A binder at this site has to solve two chemical problems at once. The target, a bacterial SnoaL-like domain-containing protein, presents hydrophobic side chains interspersed with charged and polar ones. Covering the former releases ordered water, while covering the latter is costly unless they receive new partners. All structures and binding effects here are computational predictions, not experimental measurements.

Target sequence: MTDTSPKAVVLRAMNLFDGSRAGTDRYLGMFAESAVWEFAPTAESPRWSRVEGKEAARALYYRVYDQRHGVSSTVHEVVAEGDSVVVAYTYSGTVSADVPGFPAGSRRNFECVNLYKVRDGLIVRCVQYTGSPVLAEPAEKGLP

The starting design is a helical minibinder of 87 residues: MRRRSRSRDDELEEMVERIIFAFLDLFGFSFFVGGPEAAERFARRIERHISEEMDLSPEDRRRARRYIRRRLREMREEFRRFFSRSS

Co-folded model of the target and the binder:
């Protein structure tokens, strides 16, 4: 029996996303057709932004994520109450060409929090708070 | 059947394309979902990077800048039809 609680729905969706187009399609399969995405302000984009509907979201995800390598997400915390689920996670990937502060081949992280709303077993709203990208720390820097 | 050298312009544009995608990976949310100011800052970051790192002739630098602006405009126009901004 598939658990349709909001928490289970969201965690299943998080497990489906792998940075590929196919993974994006599977992730979006957990969303209602009329779902909305909202993105919190950042220093580079100082206003809230909104994407309505799966077609627009697919286009965004394909373009932003299409050239990513070594993508992974590590969930740190999940809190659920009623139809709301909050997930804190690190989104990691490999830099594909030299960018200032980010050499090609290096690992970079985004620290993220998503708020999901779930209705009738489908995600109807995703609010994303995304930190600035940072280089991942090497596991060890040779210090004693 | 033999592999021929590509034109210099094709090689420049392919290299610039790869750099554009690396910047999109790192900063692309602000480019797509931000306002015109965010998109302009994004474009200038790429142009500055290319100017500082690729040692291009003046002609190639102008070509690279035109390519960057055209590609970013195309990508943003494609998405503009689907996006609304929250405020």
């Amino acid at each position: 029996m598939t658990d349709t609680s909001p928490k289970a729905v969201v965690l299943r969706a998080m497990n489906l996303f792998d940075g590929s187009r196919a993974g994006t399609d599977r992730y979006l399969g957990m969303f209602a057709e009329s779902a909305v995405w909202e993105f919190a302000p950042t220093a580079e984009s100082p206003r809230w932004s909104r994407v309505e509907g799966k077609e627009a979201a697919r286009a965004l995800y394909y373009r932003v994520y299409d050239q990513r390598h070594g993508v992974s997400s590590t969930v740190h915390e999940v809190v659920a109450e009623g139809d709301s689920v909050v997930v804190a996670y690190t989104y990691s990937g490999t830099v594909s060409a030299d960018v200032p502060g980010f050499p090609a081949g290096s690992r970079r992280n985004f620290e993220c929090v998503n708020l999901y709303k779930v209705r009738d077993g489908l995600i109807v709203r995703c609010v994303q708070y995304t930190g600035s990208p940072v280089l991942a720390e090497p596991a060890e820097k040779g210090l004693p | 059947m033999r592999r021929r050298s590509r034109s210099r312009d094709d090689e420049l544009e392919e290299m610039v394309e790869r750099i554009i995608f690396a910047f999109l990976d790192l900063f692309g949310f602000s480019f797509f979902v931000g306002g015109p100011e965010a998109a302009e800052r994004f474009a200038r970051r790429i142009e500055r990077h290319i100017s500082e790192e690729m040692d291009l002739s003046p002609e190639d630098r102008r070509r690279a800048r035109r390519y960057i602006r055209r590609r970013l405009r195309e990508m943003r126009e494609e998405f503009r039809r689907f996006f609304s901004r929250s405020s």

Each candidate is made from the parent sequence, meaning the best design so far, and compared with it. Edits are always in the binder.

Problem. In the binder's first helix, Ala22 rests against target Ala97, and Leu26 against target Val99, Phe102, Arg108 and Pro133. Would you keep or drop a candidate with Ala22→Met and Leu26→Phe?

Solution. Drop it; predicted binding suffers. Met22 extends to target Val95 and Val99, but Phe26 leaves Val99, and binder Phe27 loses target Pro133. Two larger side chains may crowd this patch, though their effects cannot be separated here.

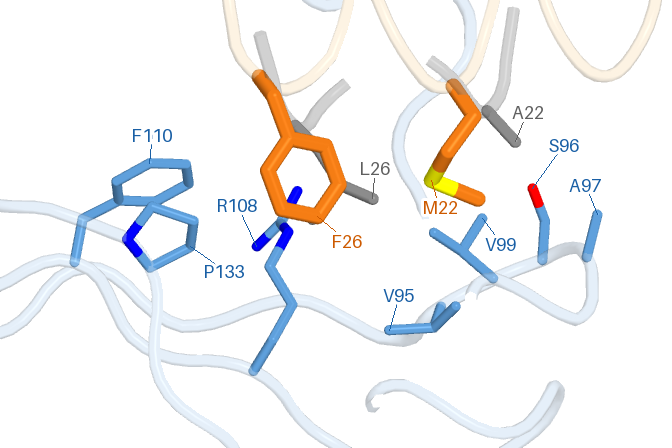
Ala22→Met and Leu26→Phe near target Val95, Ala97, Val99, Arg108 and Pro133, with old side chains gray, new ones orange and target residues blue. Each close-up shows one of several predicted models, with close polar atoms joined by dashes; only those that persist from model to model count as bonds in the text.

Problem. Binder Phe32 lies against target Leu60, Arg63 and Val64, while Phe79, in the binder's third helix, meets target Ala59, Leu60 and Arg63. Do Phe32→Tyr and Phe79→Ser give a stronger binder or a weaker one?

Solution. Neither; it is predicted to bind about equally, and the parent sequence stays. Tyr32 keeps the same partners, whereas Ser79 only grazes Arg63. The ring at 79 may be dispensable because residue 32 covers much of the same surface.

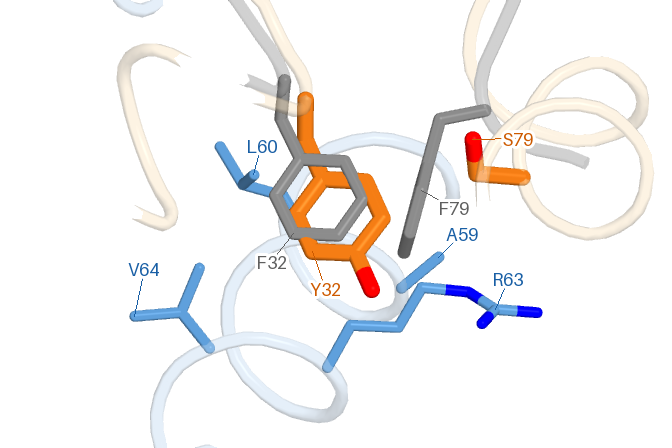
Phe32→Tyr and Phe79→Ser beside target Ala59, Leu60, Arg63 and Val64.

Problem. Ala22→Met, by itself, lengthens the small residue facing target Ala97. Does this candidate bind less well than the parent sequence?

Solution. Yes, less well in the prediction. Met22 again adds target Val95 and Val99, but binder Leu26 loses Val99 and binder His49 loses its hydrogen bond to the backbone of target Asp98. Methionine seems to gain its contacts at its neighbours' expense.

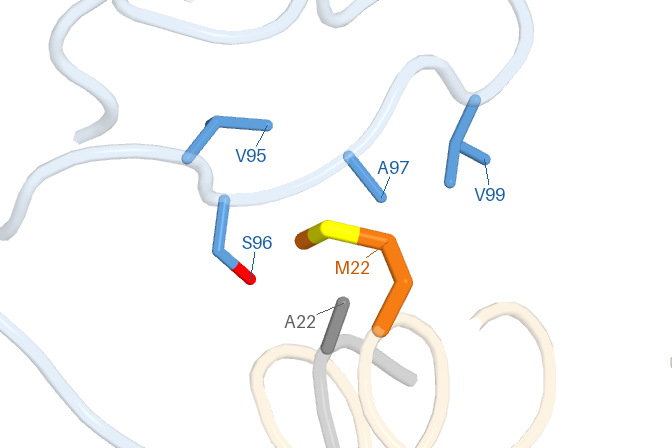
Ala22→Met beside target Val95, Ser96, Ala97 and Val99.

Problem. Binder Phe29, in the first helix, nestles among target Phe39, Leu60, Val64 and Tyr65. Does Phe29→Met together with Ala22→Met improve binding?

Solution. No, computed binding is worse. Met29 loses Tyr65, Met22 touches target Ala97, Asp98 and Val99, and the hydrogen bond from binder His49 disappears again. A ring may suit this partly aromatic patch better, but Ala22→Met could explain the decline alone.

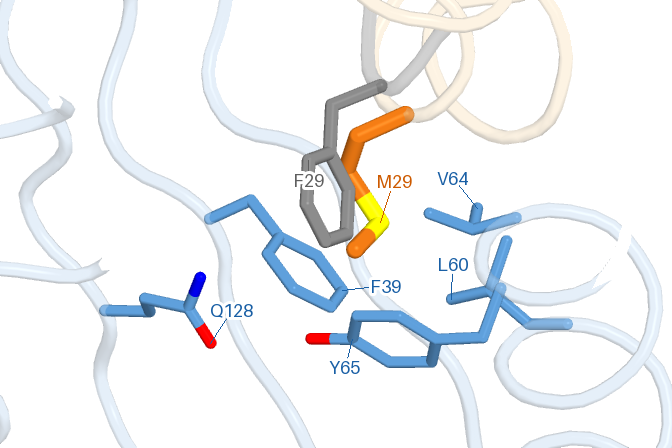
Phe29→Met among target Phe39, Leu60, Val64 and Tyr65.

Problem. Binder Asp25 forms a salt bridge from the first helix to target Arg108, and Gly34, in a binder loop, skims target Ser45 and Ser49. Would binding be better or worse after Asp25→Phe and Gly34→Leu?

Solution. Far worse, according to the prediction. The candidate cannot be placed reliably on the target, so its contacts are unknown. Losing the charge pair could be responsible, as could replacing a flexible glycine in the loop.

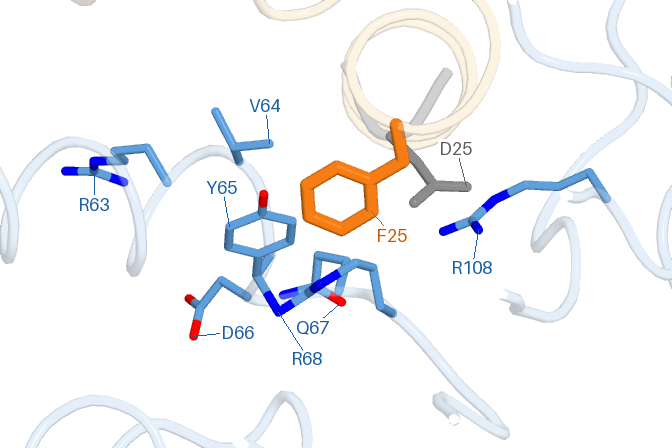
Asp25→Phe, overlaid on the parent sequence's pose, near target Gln67, Arg68 and Arg108.

Problem. Binder Leu26 touches target Val99, Phe102, Arg108 and Pro133. His49, in the binder's second helix, touches target Val99 and Pro100 and hydrogen-bonds to the Asp98 backbone. Is the pair Leu26→Glu and His49→Tyr beneficial, detrimental or neutral?

Solution. Detrimental to modelled binding. Tyr49 preserves the hydrogen bond and packing. Glu26 pairs with Arg108 and reaches target Phe110 but gives up Val99 and Phe102, suggesting that a salt bridge does not repay the lost hydrophobic contact.

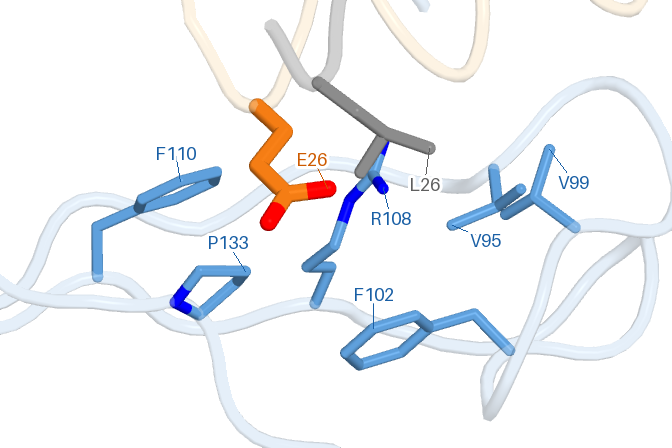
Leu26→Glu among target Val99, Phe102, Arg108, Phe110 and Pro133.

Problem. Leu26→Tyr puts a ring into the same patch, and Phe83→Ala trims a binder loop residue lying on target Val51 and Ala56. Would you keep this candidate or drop it?

Solution. Drop it; binding is expected to suffer. Tyr26 retains only target Pro133, and Ala83 scarcely reaches Ala56. Every replacement of Leu26 so far loses target Val99, which hints that leucine fits best, although each comes with a second edit.

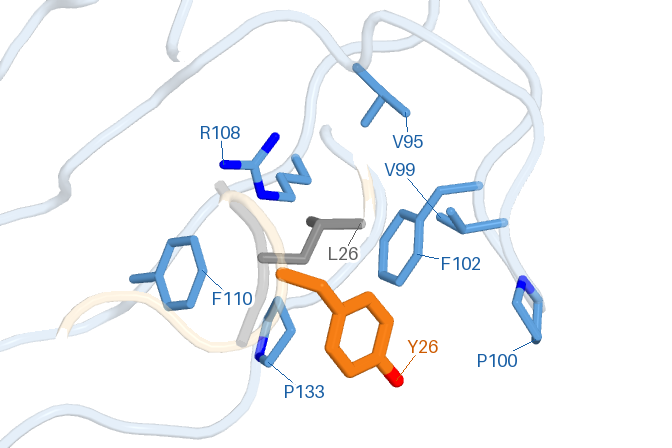
Leu26→Tyr near target Val99, Phe102, Arg108 and Pro133.

Problem. Phe23, in the binder's first helix, leans on target Val99 and Pro100. Which better describes the Phe23→Tyr candidate, a stronger binder than the parent sequence or a weaker one?

Solution. A stronger binder, as predicted here, and it becomes the parent sequence. Tyr23 keeps Val99, while binder Glu53 takes over Pro100 and binder His49 loses both Pro100 and its hydrogen bond. A hydroxyl may suit a partly exposed position, but the contacts do not clearly explain the gain.

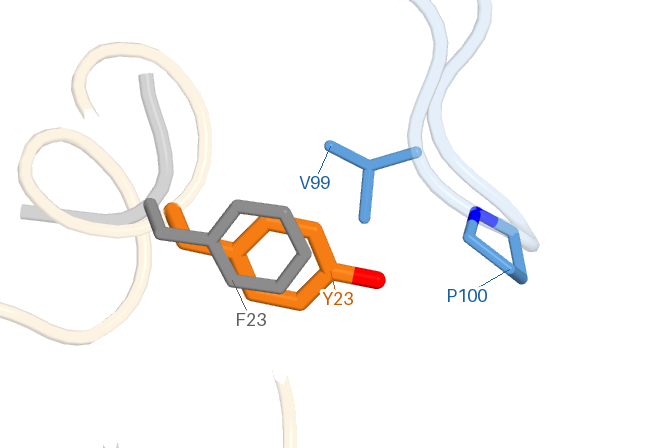
Phe23→Tyr beside target Val99 and Pro100.

Problem. At the end of the first helix, binder Val33 touches target Phe39, Ser49 and Leu60, with a backbone hydrogen bond to Ser49. Binder Arg45, in the second helix, forms a salt bridge with target Glu44. Do Val33→Leu and Arg45→Glu weaken binding?

Solution. No, predicted binding improves, and both edits are carried forward. Leu33 keeps the same neighbours without the hydrogen bond, Glu45 has no lasting target contact, and binder His49 regains target Asp98 and Pro100. Leucine may fill the hydrophobic space more fully, but neither edit is tested alone.

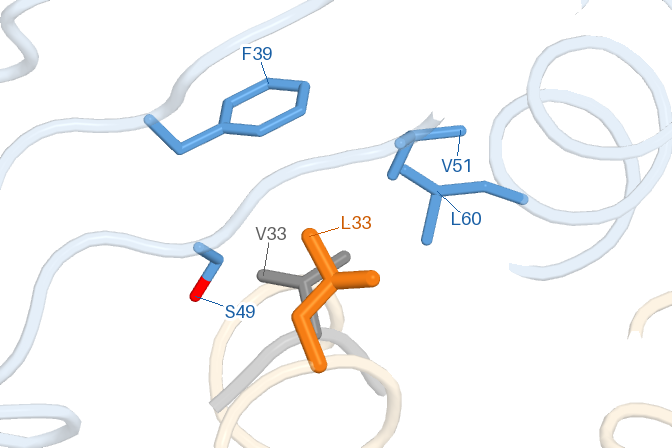
Val33→Leu among target Phe39, Ser49, Val51 and Leu60.

Problem. Binder Phe21, in the first helix, covers target Gln67, and binder His49 contacts target Asp98, Val99 and Pro100. Do Phe21→Glu and His49→Phe make the binder bind better?

Solution. No, it is computed to bind worse. Glu21 turns to a salt bridge with target Arg63, and binder Leu24 and Asp25 also lose Gln67. Phe49 lies on Asp98 and Pro100 without a hydrogen bond. Either the uncovering of Gln67 or the loss of that bond might be the cost.

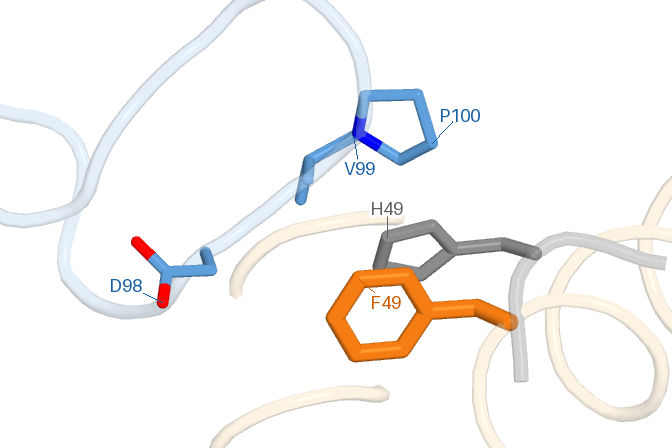
His49→Phe beside target Asp98, Val99 and Pro100.

Problem. His49→Phe now comes with Glu17→Asp, which shortens a first-helix residue that makes no consistent target contact. Would binding be better or worse?

Solution. Better, by prediction, and both edits enter the parent sequence. Asp17 stays off the target, and Phe49 again meets target Asp98 and Pro100. Binder Tyr23 gains Pro100, and binder Phe79 replaces binder Glu78 against target Arg63. The histidine's hydrogen bond appears dispensable, pointing to Glu21 as the previous candidate's liability, though Asp17 may share the credit here.

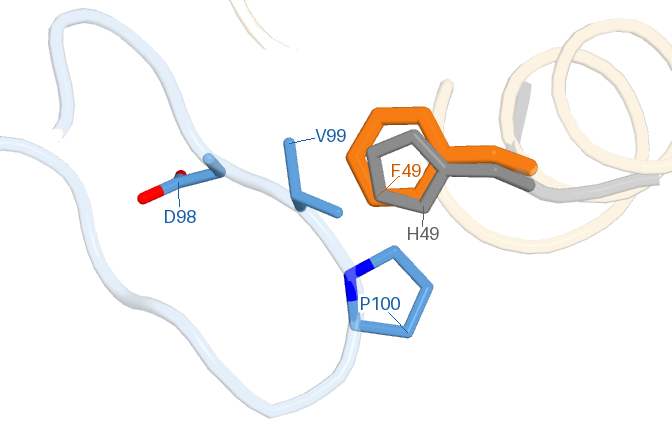
His49→Phe with target Asp98, Val99 and Pro100.

Problem. Phe21→Glu removes the ring over target Gln67, and Arg76→Leu alters a third-helix residue with no stable target partner. Which label fits: beneficial, detrimental or neutral?

Solution. Strongly detrimental to predicted binding. Glu21 hardly reaches Gln67, Leu76 finds no partner, and binder Phe32 loses target Leu60 and Val64. A second decline with Glu21 suggests that the ring helps seat the helix, although Leu76 may contribute.

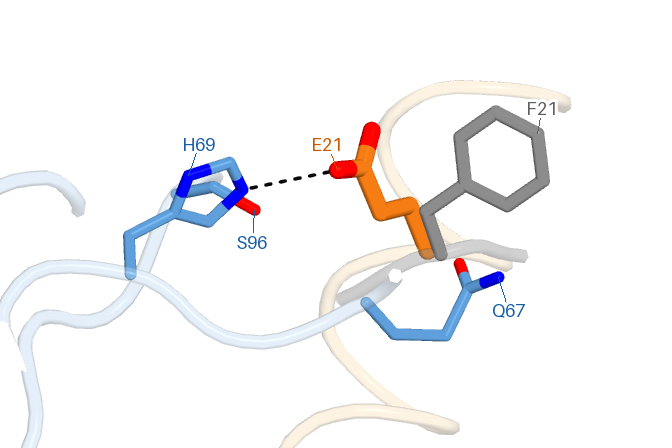
Phe21→Glu near target Gln67, His69 and Ser96.

Problem. Binder Phe21 and Leu24 both rest on target Gln67. Would you keep or drop Phe21→Lys with Leu24→Tyr?

Solution. Drop it; modelled binding suffers greatly. Both new residues still touch Gln67, and Lys21 adds a hydrogen bond to target His69, so the contacts offer little explanation. A charged side chain may again be a poor substitute for the ring, or Tyr24 may be too bulky.

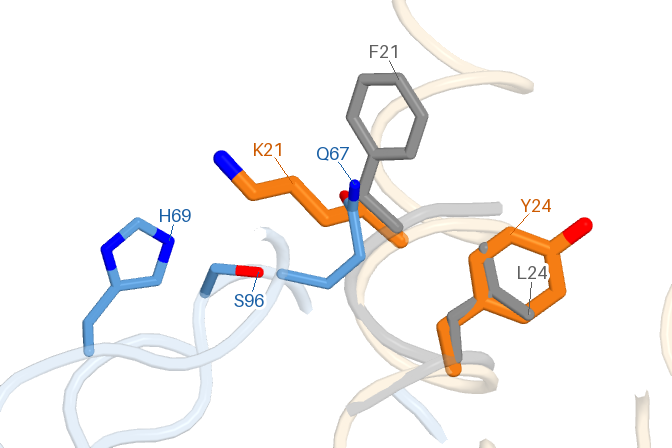
Phe21→Lys and Leu24→Tyr near target Gln67, His69 and Ser96.

Problem. Met75, in the binder's third helix, has no persistent contact with the target. Does Met75→His give a stronger binder or a weaker one?

Solution. A much weaker one, in the prediction. His75 hydrogen-bonds to target Arg63, which regains its salt bridge with binder Glu78 and loses binder Phe79. Methionine may support the binder's own hydrophobic packing in a way that polar histidine cannot.

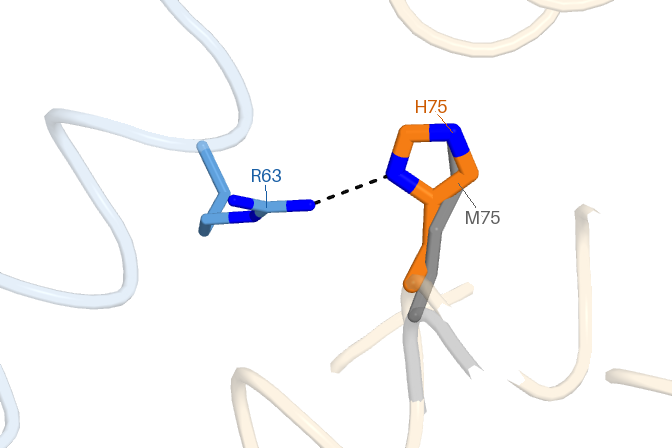
Met75→His beside target Arg63.

Problem. Binder Asp25 now touches target Gln67, makes a backbone hydrogen bond to target Arg68, and forms salt bridges with both Arg68 and target Arg108. Does the Asp25→Glu candidate bind less well than the parent sequence?

Solution. Yes, it is predicted to bind far less well. Glu25 keeps the backbone bond and adds hydrogen bonds to target Ser96, but both salt bridges vanish. The extra methylene probably carries the carboxylate past the point where it can engage the two arginines.

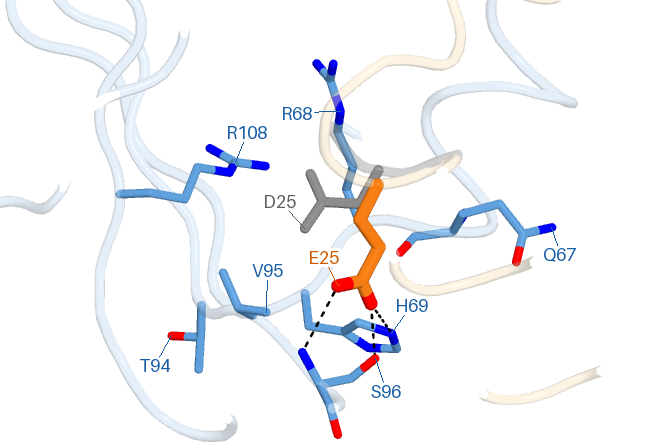
Asp25→Glu among target Gln67, Arg68, Ser96 and Arg108.

Problem. Binder Phe32 still lies across target Leu60, Arg63 and Val64. Does Phe32→Tyr alone improve binding?

Solution. No, computed binding stays about the same, and the edit is not kept. Tyr32 has the same partners, and elsewhere binder Arg85 gains a salt bridge with target Glu55. The ring seems to do the work with or without a hydroxyl.

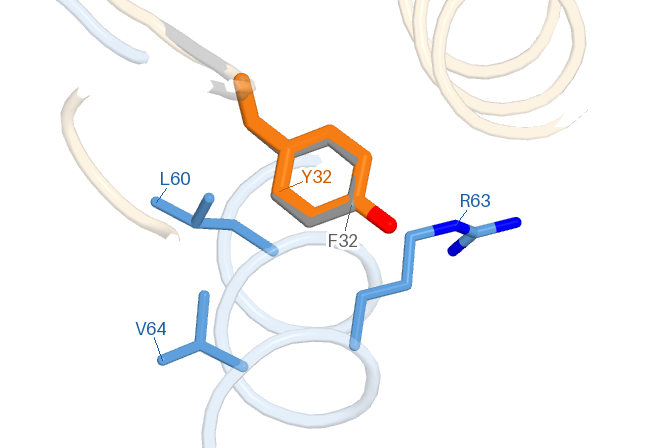
Phe32→Tyr against target Leu60, Arg63 and Val64.

The best design carries Glu17→Asp, Phe23→Tyr, Val33→Leu, Arg45→Glu and His49→Phe. It is predicted to bind far better than the starting design, with a confidently modelled interface.

Final sequence: MRRRSRSRDDELEEMVDRIIFAYLDLFGFSFFLGGPEAAERFAREIERFISEEMDLSPEDRRRARRYIRRRLREMREEFRRFFSRSS

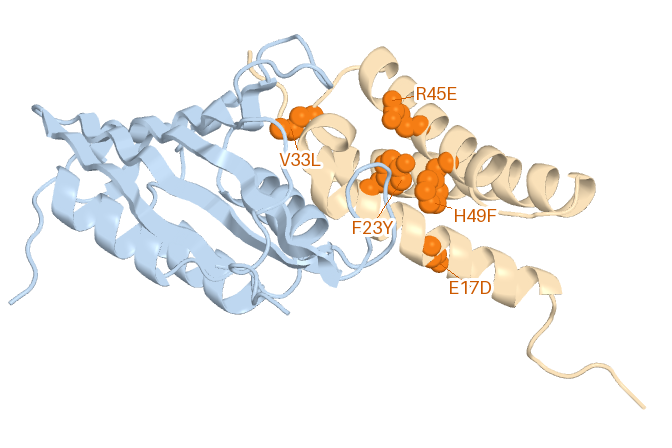
The final complex, with the target pale blue, the binder pale orange and side chains that differ from the start as orange spheres.

Against this target, the predictions favor a mostly hydrophobic first helix bearing one precisely placed charge: Asp25, which pairs with target Arg68 and Arg108. They favor a small Ala22 against target Ala97, Tyr23 beside target Val99 and Pro100, and, on the evidence of paired edits, Phe21 over target Gln67 and Leu26 against target Val99 and Phe102. Binder Phe29, Leu33 and either phenylalanine or tyrosine at 32 cover the patch around target Leu60. Beyond that helix, binder Phe49 is accommodated against target Pro100, and Met75 is worth retaining despite its lack of direct contact.

The predictions argue against lengthening binder residues 22 or 25, against histidine at 75 and, less certainly, against charge at 21 and charge or rings at 26. An added hydrogen bond or salt bridge is no assurance of better predicted binding when it displaces packing or charge pairs already in place.